A binder for this site on phosphoribosylglycinamide formyltransferase 1, from leotiomyceta, faced a mixed chemical problem. An exposed strand offered backbone groups for hydrogen bonding, while the surrounding helix and loops set hydrophobic side chains beside polar ones, which are costly to bury without a partner.

Target sequence, possibly one domain of the enzyme: MSPPSTKAIILISGNGSNLQALIDASQTTMPHLKIIRVISNRKTAYGLTRAQGASIPTTYHNLLAGKYHSKDEKDPSVIQAAREKYDADLADLVISEQPDIIICAGWMHILATDVH

Starting design, a 125-residue nanobody: DVQLVESGGGLVQPGGSLRLSCAASGRVSSIHIMGWFRQAPGKEREFVVAILRTGLTFDAVSLEGRFTISRDNAKNTVYLQINSLRPEDTAVYYCASNNNFIFPLDNPQATFQYWGQGTLVTVSS

The two are predicted to dock like this:
Amino acid sequence: MSPPSTKAIILISGNGSNLQALIDASQTTMPHLKIIRVISNRKTAYGLTRAQGASIPTTYHNLLAGKYHSKDEKDPSVIQAAREKYDADLADLVISEQPDIIICAGWMHILATDVH
Amino acid sequence: DVQLVESGGGLVQPGGSLRLSCAASGRVSSIHIMGWFRQAPGKEREFVVAILRTGLTFDAVSLEGRFTISRDNAKNTVYLQINSLRPEDTAVYYCASNNNFIFPLDNPQATFQYWGQGTLVTVSS
Repeated sequence: MSPPSTKAIILISGNGSNLQALIDASQTTMPHLKIIRVISNRKTAYGLTRAQGASIPTTYHNLLAGKYHSKDEKDPSVIQAAREKYDADLADLVISEQPDIIICAGWMHILATDVH
Repeated sequence: DVQLVESGGGLVQPGGSLRLSCAASGRVSSIHIMGWFRQAPGKEREFVVAILRTGLTFDAVSLEGRFTISRDNAKNTVYLQINSLRPEDTAVYYCASNNNFIFPLDNPQATFQYWGQGTLVTVSS
């Protein structure tokens, strides 16, 4: 009887060398790690290419590309509300996949921290 | 809240082994990740190993697999088995827990919410 898989969603912003290490480990030393999706906040992140090469589903989720606020917005309260909406939409996306863990591997966005 | 109490530290010879324990109490049902960190004199606190509720473990590659975490869910306790001890392993070892399931690989310490007081491991030269 195989032990159950640990389902992971990986968040990246760049090259994805840590993502590649996790992919390699999932095929060797961590066979119970299942990377179910890689999400990038940068369209050009090479880590997306690494995920696609390993046949892992990818998602691009970007604050400005998603039009959460205009590029020239300067009102701090508008920017903060947009970031909260972005974080909420990202959380909804992640939760819908029912992961056991979210791994930030070179993710360049400050996530809201909850103490639940 | 969660309270964490480490035990098992002490003086050991190089090449020896030691097993640390960390007992969790309080709101233990909310714990998703438990882990071990260490801080040598004059150094930054560094990540050693973590274990998820699923049993999956992450360890610091630089420690060459000498550190093994295990978990007894019935006792809400994690253990750190340290093998092939070296003088550079001398440090205060801290148990930590995380109630959410976010793990930042570049800075694991940032997500851990609750910390024990530490247990000293001394490896004599």

All structures and outcomes here were computed, and none is an experimental measurement. Numbering runs sequentially along each chain, not by an antibody scheme.

At the start, binder Phe101, Phe103 and Leu105 in CDR3 paired their backbone with target Ile102 and Cys104, and binder Asp106 hydrogen-bonded to target Asn18. In CDR2, Leu52, Thr54, Leu56 and Phe58 covered a patch formed by target Thr6, Met30, Leu33, Asp100, Ile101 and Ile103. This design began as the current lead.

## Variant 1: positions 56 and 103

Leu56→Tyr and Phe103→Tyr brought a large predicted loss in complex formation. Binder Leu56 had rested against target Thr6, Met30 and Leu33, and binder Phe103 against target Ile101. The variant could not be placed reliably, leaving no new contacts to distinguish the edits, and both were dropped.

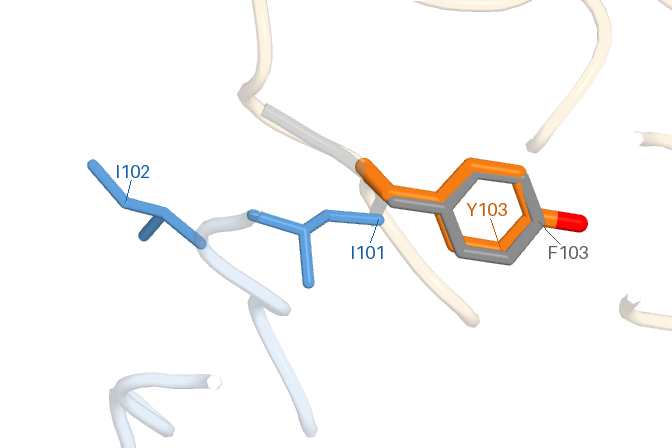
Phe103→Tyr near target Ile101 and Ile102, with the old side chain gray, the new one orange and target residues blue. Here and below, any dashes link polar atoms that lie close in one sampled model; the discussion ignores those that don't recur across predictions.

## Variant 2: positions 52 and 105

Leu52→Asn with Leu105→Ile favored predicted binding, and this became the current lead. Binder Ile105 preserved leucine's contacts with target Leu22, Ile103 and Cys104 and added Asn18 and Ala105. Binder Asn52 only grazed target Ile101, where leucine had packed. Isoleucine's branch near the backbone may fit this surface better, though neither edit was tried alone.

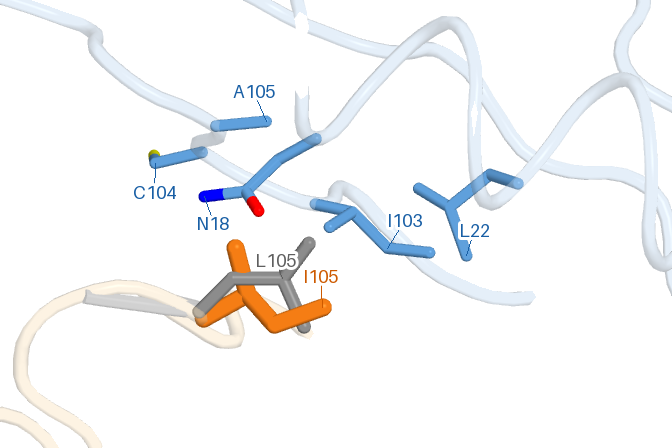
Leu105→Ile among target Asn18, Leu22, Ile103 and Ala105.

## Variant 3: positions 56 and 106

The binder bearing Leu56→Ile and Asp106→Tyr was predicted to fall far short of the current lead and was set aside. No dependable complex emerged. The edits reshaped a side chain lying against target Met30 and Leu33 and removed a carboxylate suited to hydrogen bonding with target Asn18 and the Gly106 backbone. Either could have been responsible.

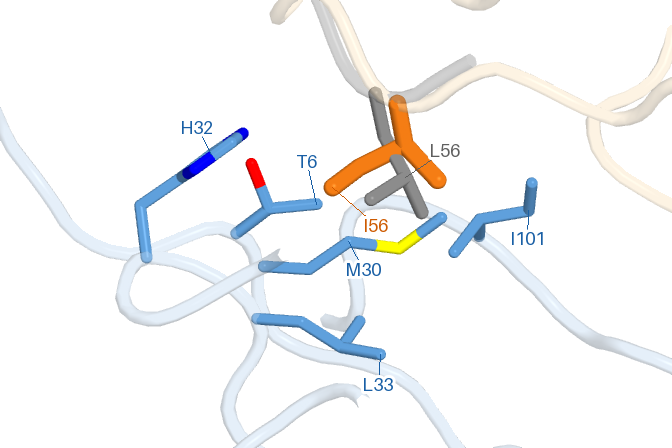
Leu56→Ile beside target Thr6, Met30, His32 and Leu33.

## Variant 4: position 58

With Phe58→Asn, the modelled hold on the target loosened greatly, so phenylalanine stayed. Its ring had covered target Ile101 and Ile103, and the variant had no trustworthy placement. A small polar amide probably made a poor cover for these hydrophobic side chains.

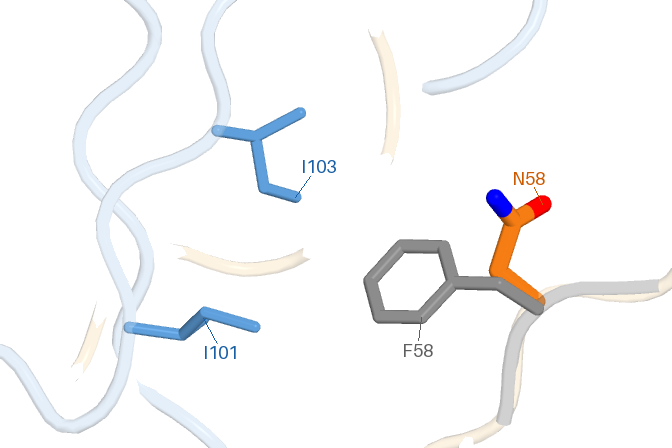
Phe58→Asn near target Ile101 and Ile103, with the variant laid onto the earlier design's pose.

## Variant 5: position 56

Leu56→Tyr alone caused a large loss in predicted complex formation and was rejected. Leucine had nestled among target Thr6, Met30, His32 and Leu33, whereas the tyrosine variant found no reliable arrangement. Its rigid, hydroxyl-tipped ring may have fitted poorly, and this edit could by itself account for variant 1.

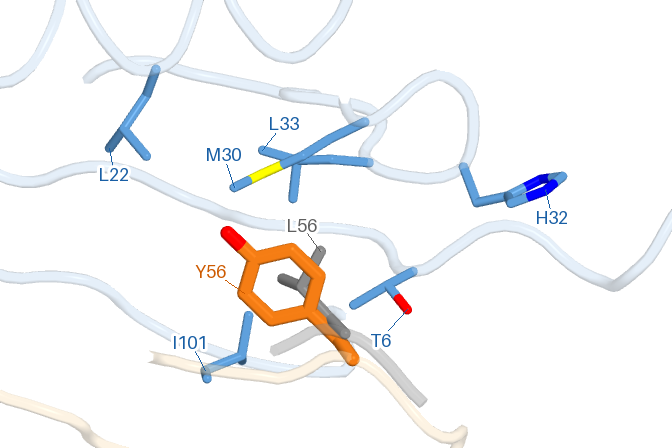
Leu56→Tyr among target Thr6, Met30, His32 and Leu33.

## Variant 6: position 106

Asp106→Leu in CDR3 disfavored predicted binding, and aspartate was retained. The hydrogen bonds to target Asn18 and the Gly106 backbone disappeared, leaving leucine only brushing Asn18, which binder Ile105 also stopped packing against. Leucine is shaped much like aspartate but its side chain cannot accept hydrogen bonds, suggesting that polarity mattered here.

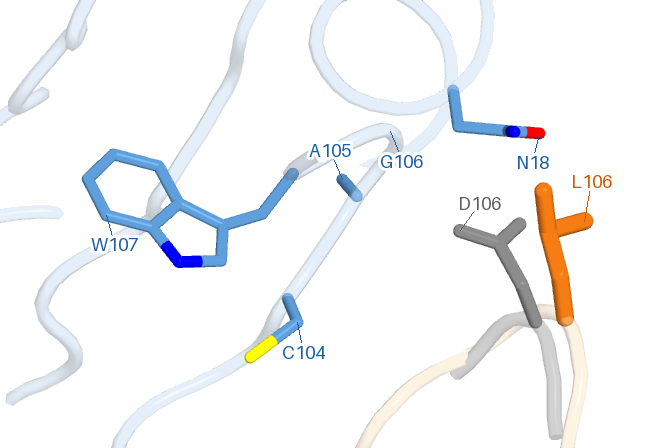
Asp106→Leu near target Asn18, Ala105 and Gly106.

## Variant 7: position 101

The binder carrying Phe101→Ile outperformed the current lead in the prediction and replaced it. The new side chain kept the packing against target Pro99 through Ile102 and also reached target Val115, with the backbone pairing intact. A compact aliphatic group apparently fitted between the target's strand and its C-terminal segment better than a flat ring.

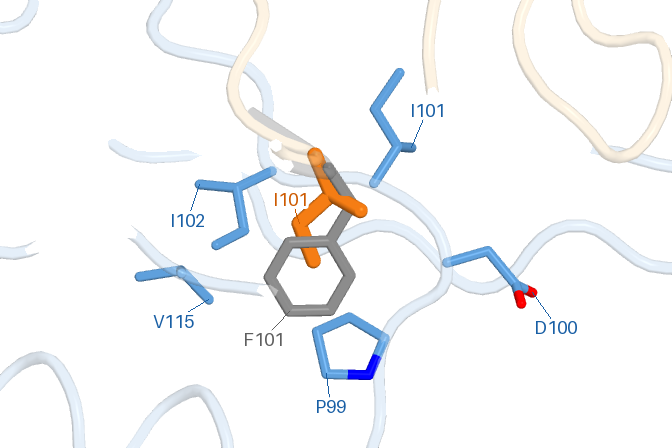
Phe101→Ile among target Pro99 through Ile102 and Val115.

## Variant 8: positions 52 and 103

With Asn52→Gly and Phe103→Tyr, the computed hold weakened sharply, and neither edit was kept. Binder Gly52 gave up asparagine's faint contacts with target Thr6, Asp100 and Ile101, while binder Tyr103 reproduced phenylalanine's packing and backbone bonds. These small differences did not explain so large a loss. Glycine may have made CDR2 too flexible.

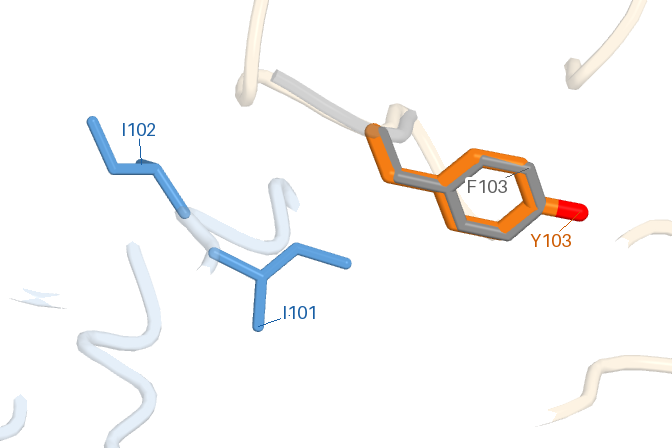
Phe103→Tyr beside target Ile101 and Ile102.

## Variant 9: positions 100, 101 and 105

The predicted consequence of Asn100→Tyr, Ile101→Val and Ile105→Leu was a loss, leaving the current lead in place. Binder Tyr100 lacked even asparagine's light touch on the target's C-terminus. The shorter binder Val101 no longer packed against target Pro99, Ile101 or Val115, and binder Leu105 lost target Leu22. Thinner packing was a plausible cause, but no single edit could be blamed.

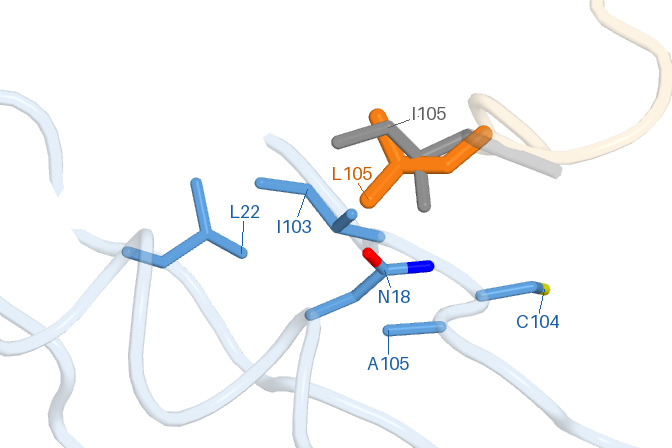
Ile105→Leu among target Asn18, Leu22, Ile103 and Ala105.

## Variant 10: positions 100 and 106

Together, Asn100→Arg and Asp106→Gly worked against predicted binding and were discarded. Binder Arg100 reached target Thr113, but binder Gly106 forfeited the hydrogen bonds to target Asn18 and Gly106. The result agreed with the cost of removing aspartate in variant 6, although arginine's share remained unknown.

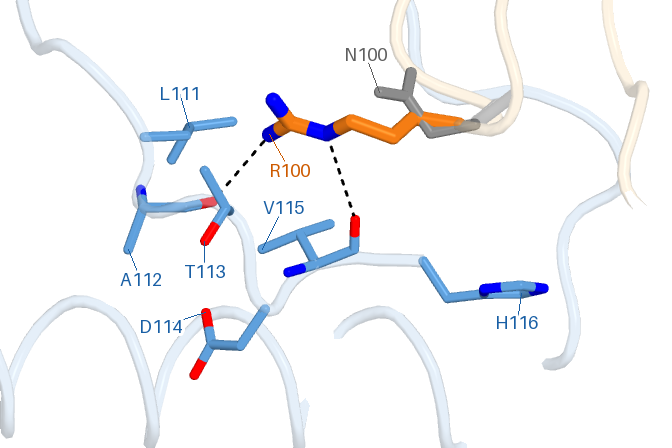
Asn100→Arg alongside target Leu111 through His116.

## Variant 11: position 101

The binder bearing Ile101→Tyr underperformed the current lead in the model, so isoleucine remained. Tyrosine kept the contacts from target Pro99 through Ile102 but lost Val115. It thus resembled the original phenylalanine, supporting the inference that this position benefited from engaging the target's C-terminal segment.

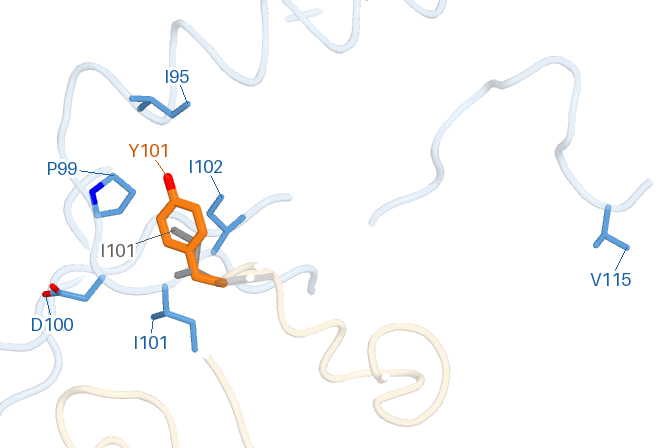
Ile101→Tyr near target Pro99 through Ile102 and Val115.

## Variant 12: position 100

With Asn100→Ser, the predicted hold was essentially unchanged, and the current lead stood. Both small polar side chains merely skimmed target Val115 and His116, so there was probably little to gain or lose.

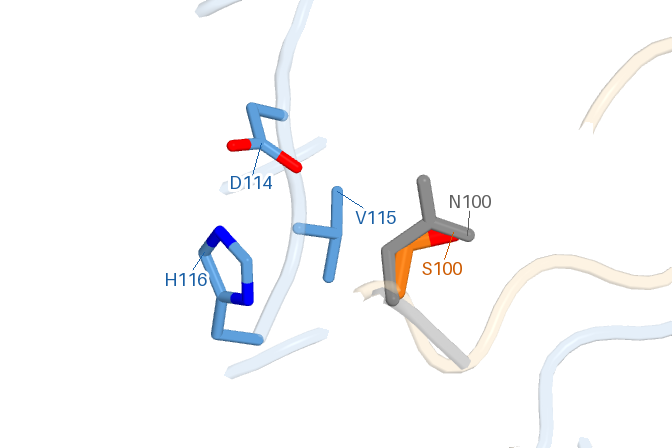
Asn100→Ser beside target Asp114, Val115 and His116.

## Variant 13: positions 56, 102 and 103

Leu56→Phe, Ile102→Phe and Phe103→Met produced a large computed loss in complex formation and were abandoned. Binder Phe102 still met target Ile102 but lost Val115, while binder Phe56 and Met103 touched the same residues as their predecessors. The contacts explained little of the drop. A poorly fitting ring at binder position 56 would agree with variant 5, but was not isolated here.

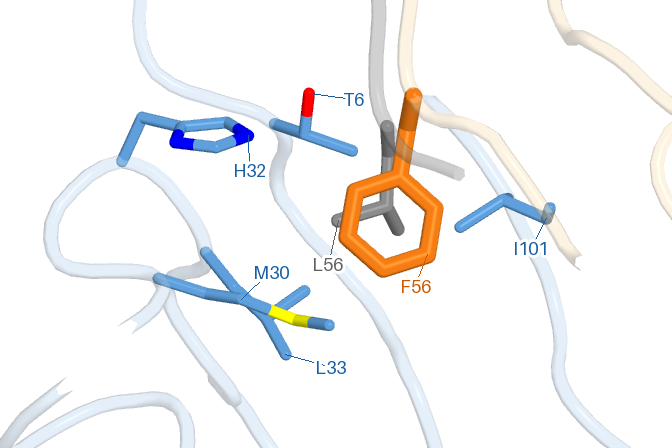
Leu56→Phe among target Thr6, Met30, His32 and Leu33.

## Variant 14: positions 58, 101 and 104

Phe58→Leu, Ile101→Leu and Pro104→Asn jointly favored predicted binding, and all entered the current lead. Binder Leu101 traded packing against target Pro99, Asp100 and Ile101 for His116 and added a backbone hydrogen bond to target Val115, while keeping its bond to target Ile102. In CDR1, binder His32 now met target His116, and binder Ile33 met target Ile101.

Binder Leu58 made only light contact with the patch that phenylalanine had covered, and binder Asn104, like proline, hardly reached target Cys104. Closer engagement of the target's C-terminus seemed the likeliest explanation, though the credit belonged to the combination.

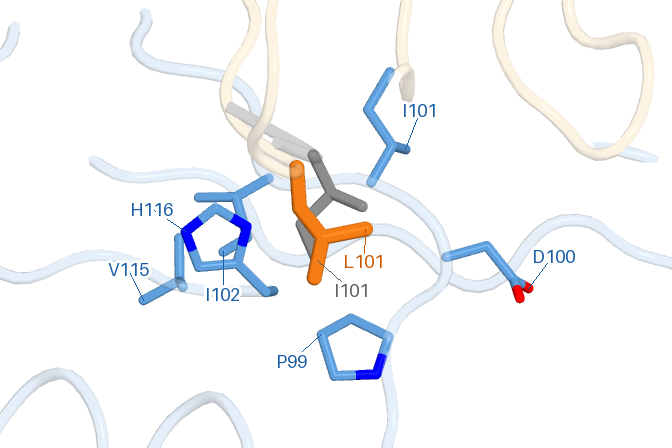
Ile101→Leu among target Pro99 through Ile102, Val115 and His116.

## Variant 15: position 99

The binder with Asn99→Arg was predicted to perform like the current lead and was not adopted. Arginine kept the backbone hydrogen bond to target His116 and formed a salt bridge with target Asp114, while binder Ile102 lost target Leu111. The changes may have cancelled, or the cost of stripping water from the charges may have offset their attraction.

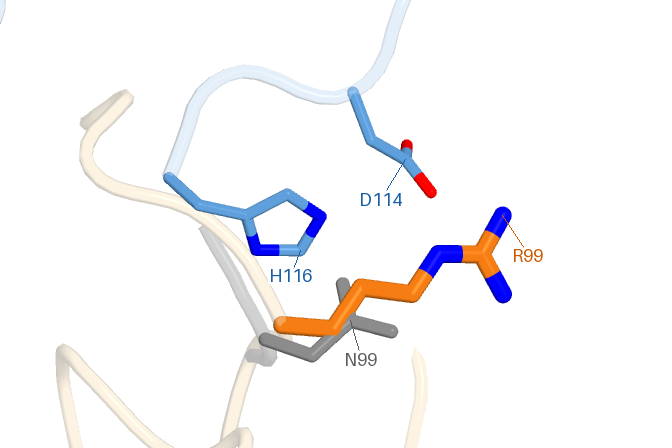
Asn99→Arg near target Asp114 and His116.

## Variant 16: position 103

With Phe103→Tyr alone, the modelled hold stayed about the same, and phenylalanine was kept. Tyrosine preserved the backbone bonds to target Ile102 and Cys104 and added packing against target Ile101. This tolerance pointed toward the accompanying edits as the trouble in variants 1 and 8, although those were built on earlier designs.

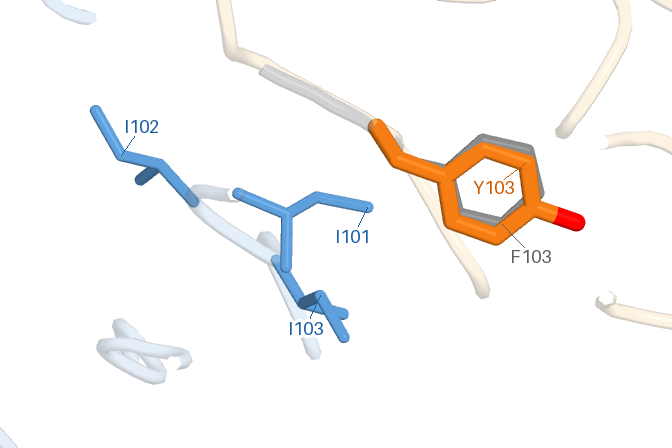
Phe103→Tyr beside target Ile101, Ile102 and Ile103.

## Variant 17: position 100

Asn100→Thr made no clear difference to predicted complex formation and was not carried forward. Threonine settled against target Val115, which asparagine had only grazed, but binder His32 lost its contact with target His116. As with serine, one small polar residue seemed to serve as well as another.

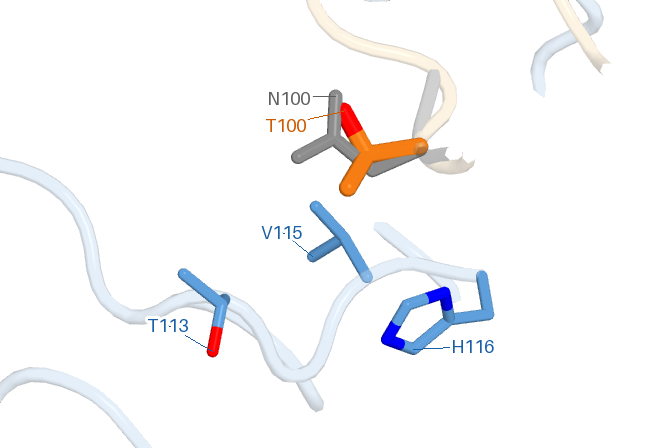
Asn100→Thr near target Thr113, Val115 and His116.

## Variant 18: positions 56 and 103

Leu56→Arg with Phe103→Trp strongly disfavored predicted binding, and the current lead remained. Binder Arg56 left target Met30, His32, Leu33 and Ile101 for Pro4, the Ser5 backbone and a salt bridge with Asp100. Binder Thr57 gained hydrogen bonds, but binder Thr54 lost its bond to target Thr6. Binder Trp103 kept the strand pairing and added packing against target Ile101 and Ile103. The new polar contacts probably could not repay the lost hydrophobic packing, though tryptophan may also have carried a cost.

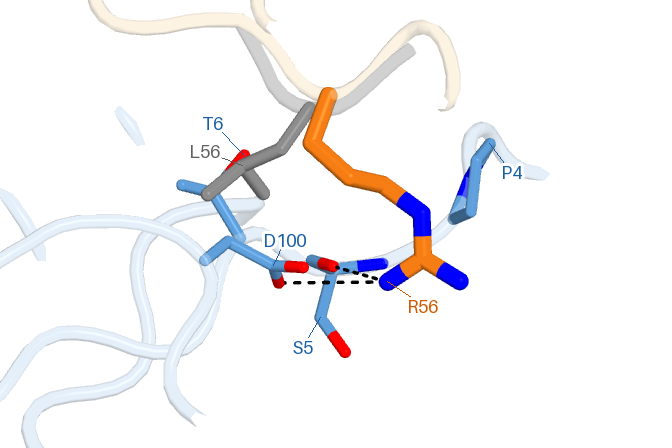
Leu56→Arg near target Pro4, Ser5, Thr6 and Asp100, with the old binder laid onto the new pose.

## The resulting design and the target's preferences

The best design overall was variant 14, predicted to bind far better than the start. Relative to the start, it carried Leu52→Asn, Phe58→Leu, Phe101→Leu, Pro104→Asn and Leu105→Ile, and its interface was modelled with confidence.

Final sequence: DVQLVESGGGLVQPGGSLRLSCAASGRVSSIHIMGWFRQAPGKEREFVVAINRTGLTLDAVSLEGRFTISRDNAKNTVYLQINSLRPEDTAVYYCASNNNLIFNIDNPQATFQYWGQGTLVTVSS

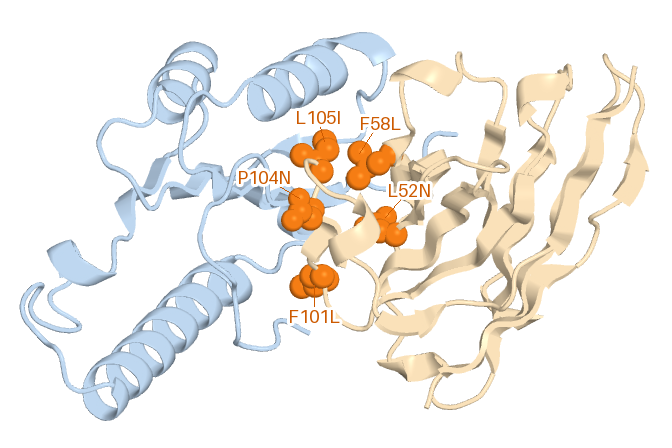
The whole final complex, with the target pale blue, the binder pale orange and side chains that differ from the start as orange spheres.

The predictions favored a CDR3 that paired with the target's strand through the backbone of binder positions 101, 103 and 105, with aliphatic side chains packed alongside. At 101, isoleucine and leucine reached target Val115 and appeared in improved designs, whereas aromatic rings missed it and fared worse. Binder Ile102 covered target Ile102, Leu111 and Val115, and binder Ile105 linked the target's strand to its helix at Asn18 and Leu22. Binder position 106 appeared to need a hydrogen-bond acceptor, as aspartate provided for target Asn18 and Gly106.

In CDR2, the predictions favored leucine at 56 against target Met30 and Leu33, and a hydrophobic residue at 58. Polar residues bordered them in the final binder, with Asn52 bonding to the backbone of target Asp100 and Thr54 to target Thr6. There was more freedom in CDR3, where arginine at 99, serine or threonine at 100, and tyrosine at 103 were each tolerated without benefit.

The predictions argued against asparagine at binder position 58, against removing binder Asp106 and, less certainly, against glycine at 52. Above all, they argued against replacing binder Leu56: every variant that did so fared far worse, although only tyrosine was tried alone.